Shaping a minibinder for the molybdopterin synthase sulfur carrier

The starting design is an 80-residue minibinder that lays a sheet of beta strands against its target, the sulfur carrier subunit of bacterial molybdopterin synthase.

Target sequence: MEITVKLFAMFRVGRFAAGTYKYREGITPADIAGELKIPEREVGIVLVNSRHAKLDHRLFEGDTLSLFPLVGGG

Starting design: DALKNPFVIVTDVVEDKDGDYAIVKATVYFTDDNGKPQRVDNVLLYAWRDGDNIEYAGEVRDPDTGKVKTLVYSVPASDQ

Structure prediction before any mutation:
Amino acid sequence: MEITVKLFAMFRVGRFAAGTYKYREGITPADIAGELKIPEREVGIVLVNSRHAKLDHRLFEGDTLSLFPLVGGG
Amino acid sequence: DALKNPFVIVTDVVEDKDGDYAIVKATVYFTDDNGKPQRVDNVLLYAWRDGDNIEYAGEVRDPDTGKVKTLVYSVPASDQ
Repeated sequence: MEITVKLFAMFRVGRFAAGTYKYREGITPADIAGELKIPEREVGIVLVNSRHAKLDHRLFEGDTLSLFPLVGGG
Repeated sequence: DALKNPFVIVTDVVEDKDGDYAIVKATVYFTDDNGKPQRVDNVLLYAWRDGDNIEYAGEVRDPDTGKVKTLVYSVPASDQ
């Protein structure tokens, strides 16, 4: 299952800005964040296909996941 | 918990991150959980271009309940 992952702000440091990767069926934004070593408490906004989603949202083939840190660090 | 019927007016560009995304200050209008129209000034949002659209995302505090809700807002770039 291929998912496009986009990272914003500090999440990119030492990682990537965007990429398409293979994942198992049933993977969630929380699972992907864990693989990227992003603590769940640092995730401010989760988007799936440009729509707000929860960290436990089930992802499907061809989905685009975007992860944003909390803005208040400004 | 996403905002209902959001509308965003950008009032300032606070930071520009190498033309990739920006942090902007905006006035956000939305409909609250009781169906009441709300306006929140000075909201900080991520703003970025995705194809022909400008995308905005951020958190907005409901002024009546204090609950934090997520804004997701998209407009054609030709309108911005």

The binder's Y21, L44, Y46 and W48 cover a hydrophobic patch formed by the target's F8, A9, L47, F68 and V71, and Y46 also hydrogen bonds to the backbone of target P69. Binder D20 forms a salt bridge with target R12, while binder T70 and V72 rest against target H52. Nothing here is measured: the structures are predicted, and each outcome comes from comparing computed interfaces. Each step makes one or two substitutions in the baseline, the best binder so far.

What does K17Y do on the binder's first strand? The ranking stays about the same, and the baseline keeps its lysine. Neither side chain is in steady contact with the target, so trading a charge for an aromatic ring probably has little to act on.

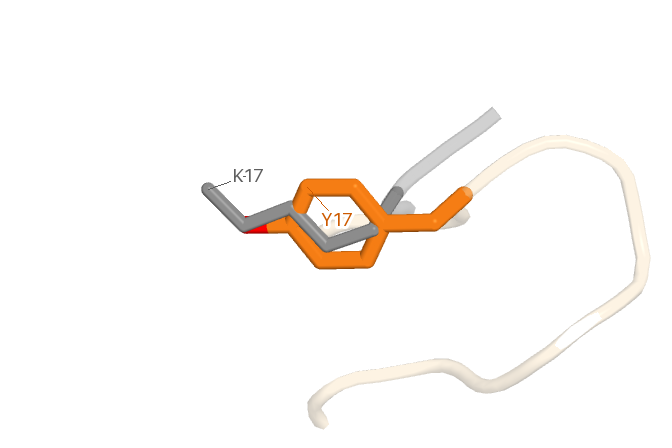
K17Y has no target residue near enough to draw; close-ups show the old side chain in gray, the new one in orange and target residues in blue. The close-ups each come from a single predicted structure, whose polar contacts are dashed; only those that persist from model to model count as bonds in the text.

Does D50Q, on the third strand, make a difference? Predicted affinity is essentially unchanged, so the aspartate stays. It only grazes target S50, whereas the longer glutamine reaches target K6 and forms a hydrogen bond. An exposed hydrogen bond competes with water, which may be why this one adds so little.

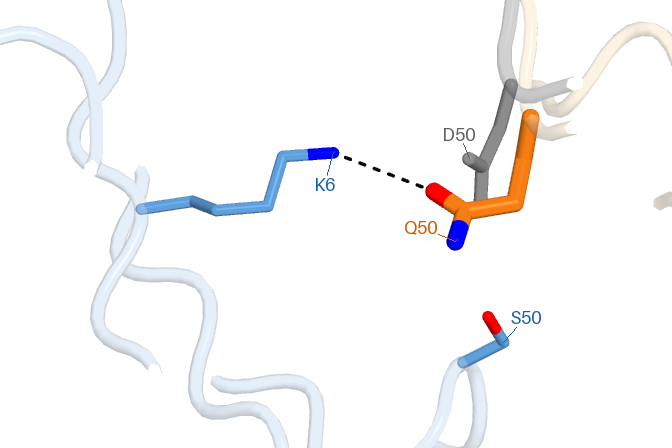
D50Q with target K6 and S50.

What happens when W48Y and E59L are made together? The modelled interface improves, and both enter the baseline. Tyrosine keeps the tryptophan's contacts with target F8 and F68 but gives up L47, and binder V72 leaves target H52. At position 59, a glutamate that skimmed target G44, I45 and L70 becomes a leucine nestled against I45. A nonpolar side chain plausibly suits that surface better, though this step cannot divide the credit.

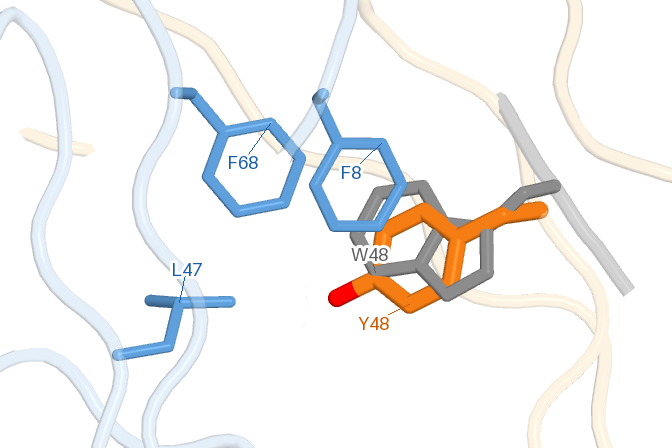
W48Y beside target F8, L47 and F68.

How does D50N fare? It is expected to enhance affinity and is carried forward. In this baseline the aspartate already hydrogen bonds to target S50, and asparagine does the same. The gains come elsewhere: binder E55 bonds to target S50, binder A57 meets target F68, and binder V72 meets target L47. Removing a negative charge near E55 while keeping the side chain's length, which glutamine does not, may let this part of the sheet settle closer.

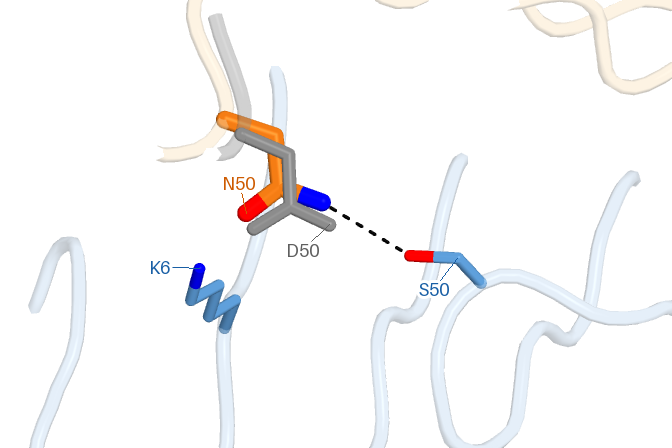
D50N with target K6 and S50.

What comes of pairing Y21R with A57E? The variant ranks far lower and is dropped, with no reliable placement on the target. In the baseline, binder Y21 lies against target F8, A9 and R12, and binder A57 against target F68. Arginine could repel R12, and glutamate would bring a charge to a hydrophobic surface, so either might be responsible.

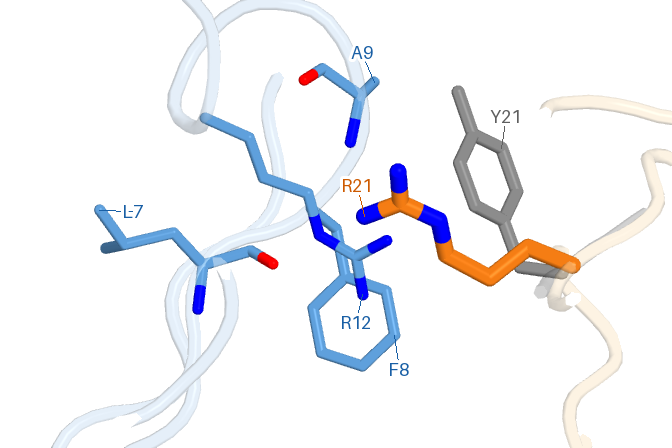
Y21R, laid onto the earlier design's pose, with target L7, F8, A9 and R12.

What about A2L, near the binder's amino terminus? It ranks lower, and alanine stays. Leucine makes only the same glancing contact with target H52, while binder E55 loses its bond to target S50 and binder V72 parts from target L47. The local contacts do not explain those losses.

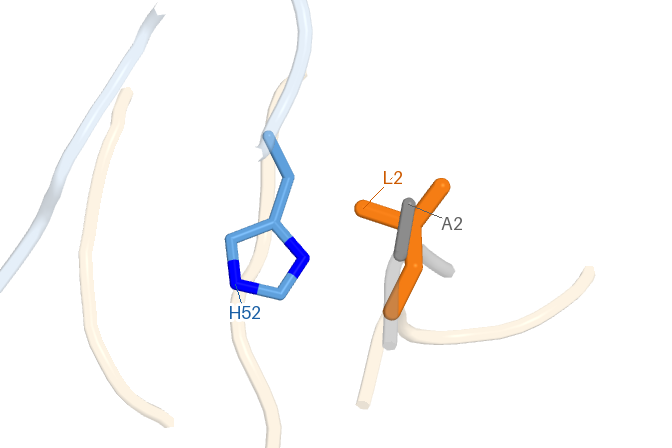
A2L near target H52.

How does the design respond to I23L with V72F? The modelled interface deteriorates sharply, leaving no trustworthy bound arrangement, and neither is kept. Binder I23 has no consistent target contact in the baseline, while V72 sits against target L47. A phenyl ring may be too bulky there, though leucine could also disturb the binder's own sheet.

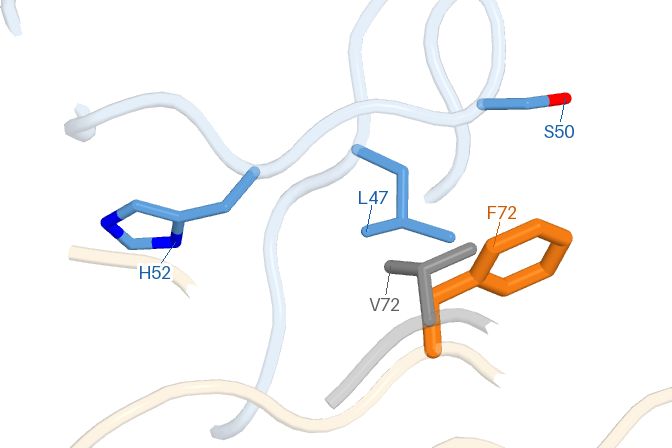
V72F with target L47, S50 and H52.

What does G58I do on the fourth strand? It is expected to reduce affinity greatly, so glycine remains. The glycine lies just within reach of target I45, and with isoleucine the binder can no longer be placed with confidence. A side chain that branches right beside the backbone may be hard to accommodate here.

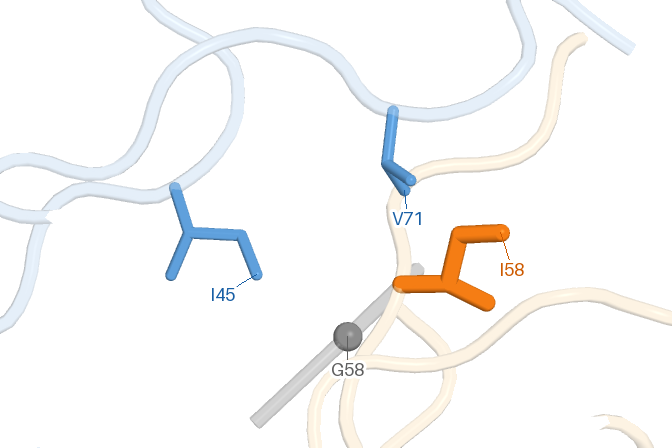
G58I with target I45 and V71.

Where does V72Y rank? Far lower than the baseline, which stands. The tyrosine lies against target S50 instead of L47, and binder N50 and E55 both lose their hydrogen bonds to that serine. A new contact between binder Y46 and target A9 does not compensate. The large ring seems to intrude on the polar contacts next door.

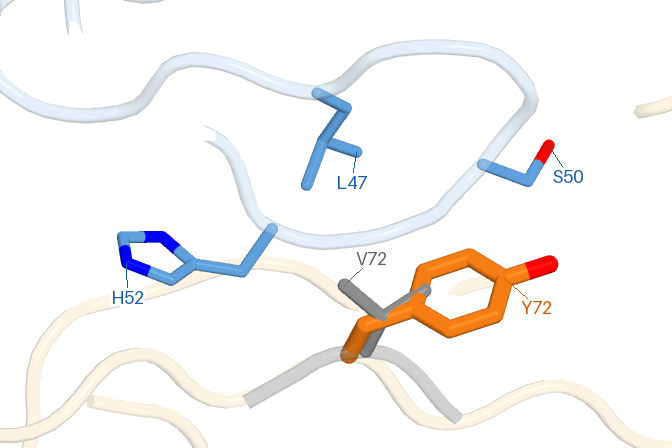
V72Y with target L47, S50 and H52.

What is the effect of Y48W together with T70V? The modelled interface holds about level, and the baseline is unchanged. Tryptophan adds target L47 to its contacts with F8 and F68, but binder V72 loses L47 and binder A57 loses F68. Valine at 70 still touches target H52, without threonine's hydrogen bond. The gains and losses may simply cancel.

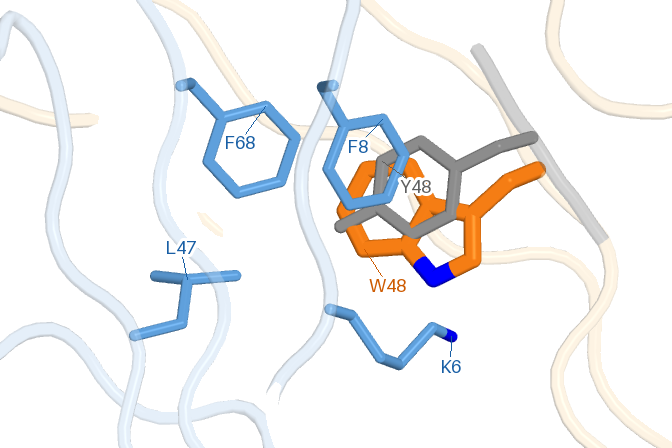
Y48W among target K6, F8, L47 and F68.

What do I23F and A57F do together? The variant ranks far lower, cannot be reliably placed and is dropped. In the baseline, binder I23 has no steady target partner and binder A57 sits against target F68. A phenyl ring may crowd either site, and the jump in size is much greater at 57.

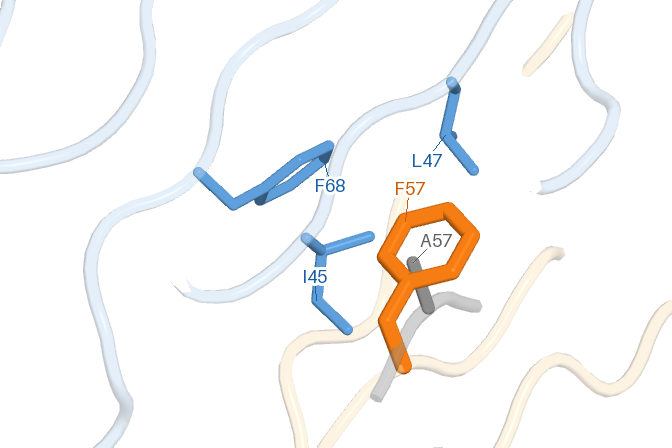
A57F with target I45, L47 and F68.

How does Y48M combine with V72I? Predicted affinity falls steeply, and the pair is discarded. Methionine still reaches target F8 and F68, and isoleucine still reaches target L47. Elsewhere, however, binder D1 and E55 lose their hydrogen bonds to target H52 and S50, and binder A57 comes away from F68. Side-chain shape apparently matters even when hydrophobic character is preserved, though neither substitution can be singled out.

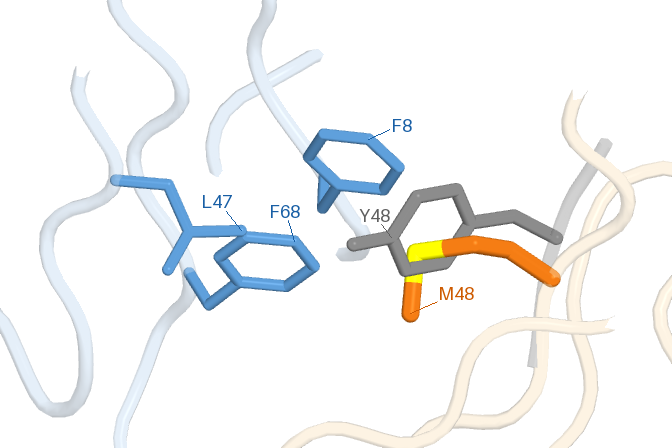
Y48M beside target F8, L47 and F68.

Does E55N change anything? The modelled interface deteriorates, so glutamate is retained. Its hydrogen bond to target S50 dwindles to a faint contact with asparagine, probably because the shorter, neutral side chain cannot engage the hydroxyl as well.

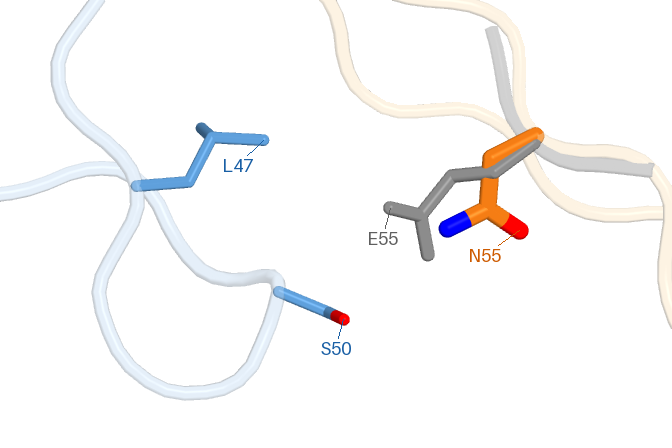
E55N with target L47 and S50.

What follows from making A2E and Y21K at once? The pair is expected to reduce affinity and is set aside. Where alanine only brushes target H52, glutamate leans on it, bonds to its backbone and forms a salt bridge with target R51. Lysine, meanwhile, gives up the tyrosine's contacts with target F8 and A9 and puts a positive charge beside target R12. That makes Y21K the likelier cause.

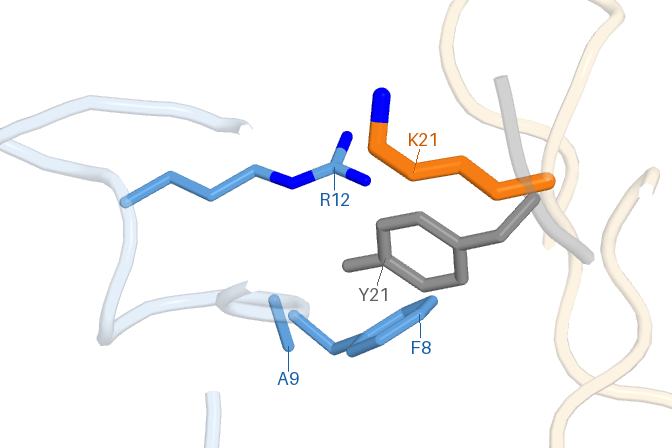
Y21K with target F8, A9 and R12.

How do E55V and G58Y work out together? They rank lower, and neither is adopted. Valine loses the hydrogen bond to target S50. Tyrosine, replacing a glycine that hardly meets target I45, reaches target L70 and V71 and bonds to the V71 backbone, but binder A57 and V72 lose target F68 and L47. A large residue at 58 can evidently fit in the model, and the lost S50 bond may account for some of the decline.

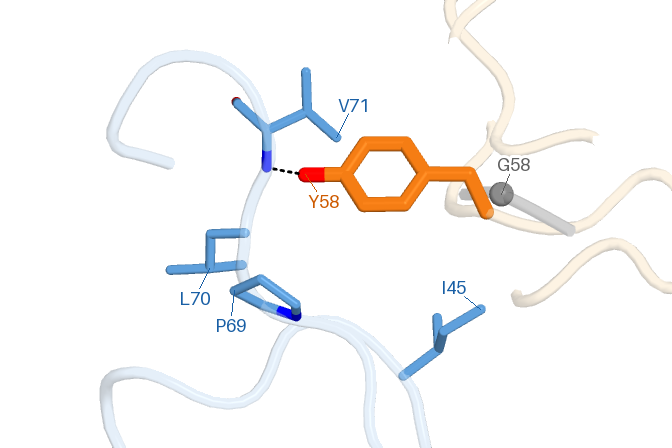
G58Y with target I45, P69, L70 and V71.

What does A2E do by itself? The modelled interface improves, and the substitution joins the baseline. Glutamate again replaces a marginal contact with a salt bridge to target R51, a hydrogen bond to the backbone of target H52 and packing against that histidine. Leucine offers neither polar interaction, which suggests that this target loop rewards charge and hydrogen bonding. The result also points to Y21K as the liability in the earlier pair.

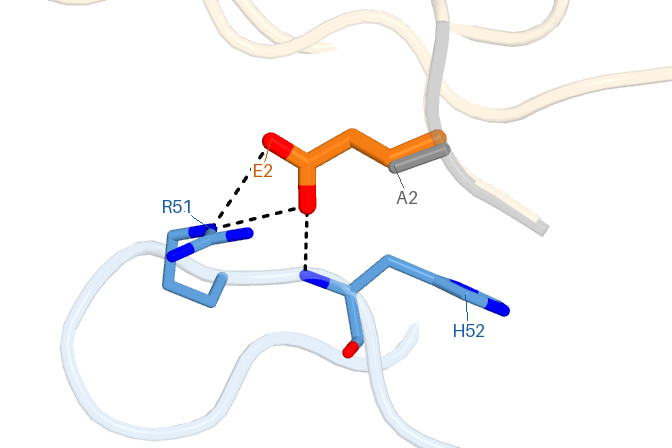
A2E beside target R51 and H52.

How is A57Q received? It ranks far lower, with no dependable bound structure, and alanine stays. The alanine sits against target F68. Glutamate and phenylalanine at 57 give the same result alongside other substitutions, and glutamine does so alone, so lack of room is the simplest reading.

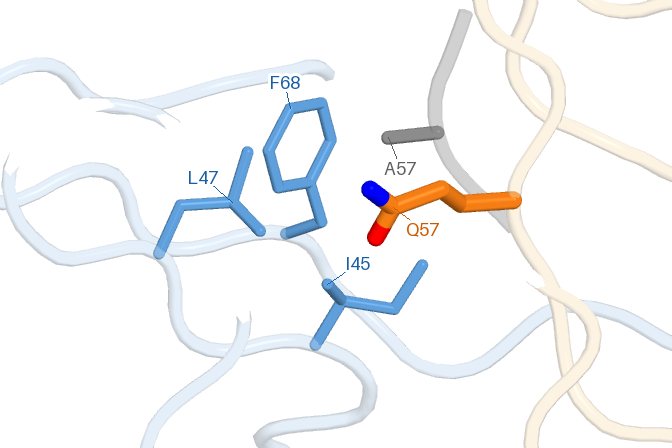
A57Q with target I45, L47 and F68.

What do D1G and L45A bring? Together they are expected to enhance affinity, and both are kept. Binder residue 1 hydrogen bonds to target H52 through its own backbone, whether it is aspartate or glycine. Position 45 has no lasting target contact before or after. The contacts do not reveal why the pair helps or which substitution matters.

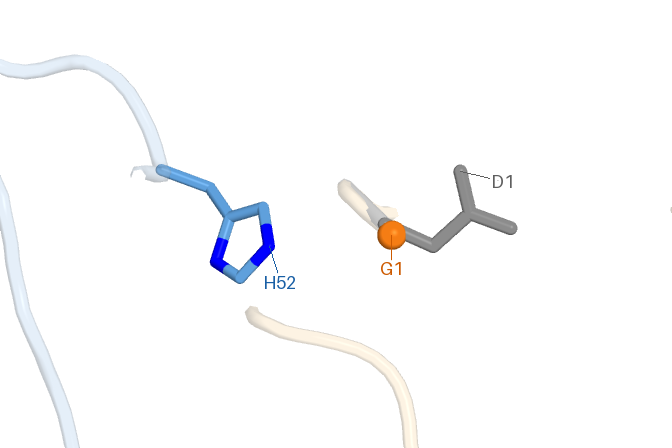
D1G next to target H52.

What happens with Y48W alone? The modelled interface deteriorates, and tyrosine stays. Both rings contact target F8 and F68, but tryptophan also takes up target L47, which binder V72 again loses. Binder A57 gains target I45 without making up the difference. Tryptophan may compete with V72 for space, although its neutral showing alongside T70V suggests that the cost depends on context.

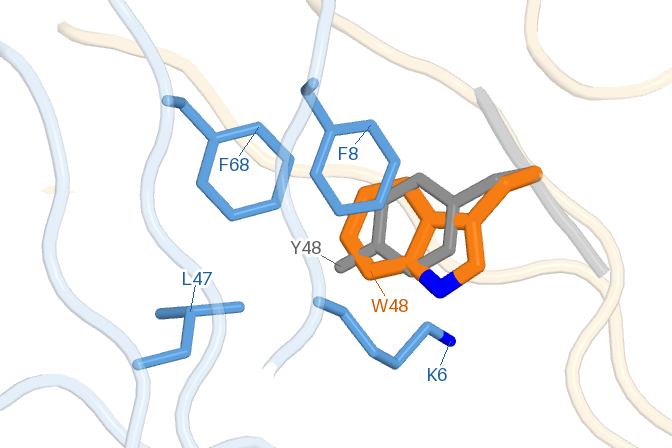
Y48W among target K6, F8, L47 and F68.

The best design overall carries D1G, A2E, L45A, W48Y, D50N and E59L. It ranks far higher than the start, and its interface is predicted with confidence.

Final design: GELKNPFVIVTDVVEDKDGDYAIVKATVYFTDDNGKPQRVDNVLAYAYRNGDNIEYAGLVRDPDTGKVKTLVYSVPASDQ

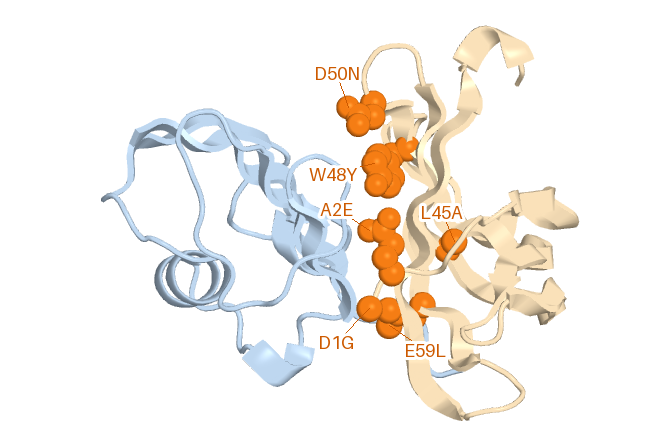
The final complex, with the target in pale blue, the binder in pale orange and side chains that differ from the start as orange spheres.

The predictions favor a binder that covers this target's hydrophobic patch with aromatic rings and closely fitted nonpolar side chains. Binder Y21, Y46 and Y48 together cover target F8, A9 and F68, with Y21 and Y46 also bonding to the target backbone. Around them, binder I23 and L44 meet target V71, L59 meets target I45, a small A57 fits against target F68, and a compact V72 meets target L47.

At the rim, the predictions favor matched polar partners: acidic residues at binder positions 2 and 20 for target R51 and R12, asparagine at 50 and glutamate at 55 for target S50, and hydrogen bonds from the binder's first residue and T70 to target H52. They disfavor a positive charge at binder position 21, larger side chains at 57 or 72, isoleucine at 58 and a shorter side chain at 55, and they prefer tyrosine to tryptophan at 48.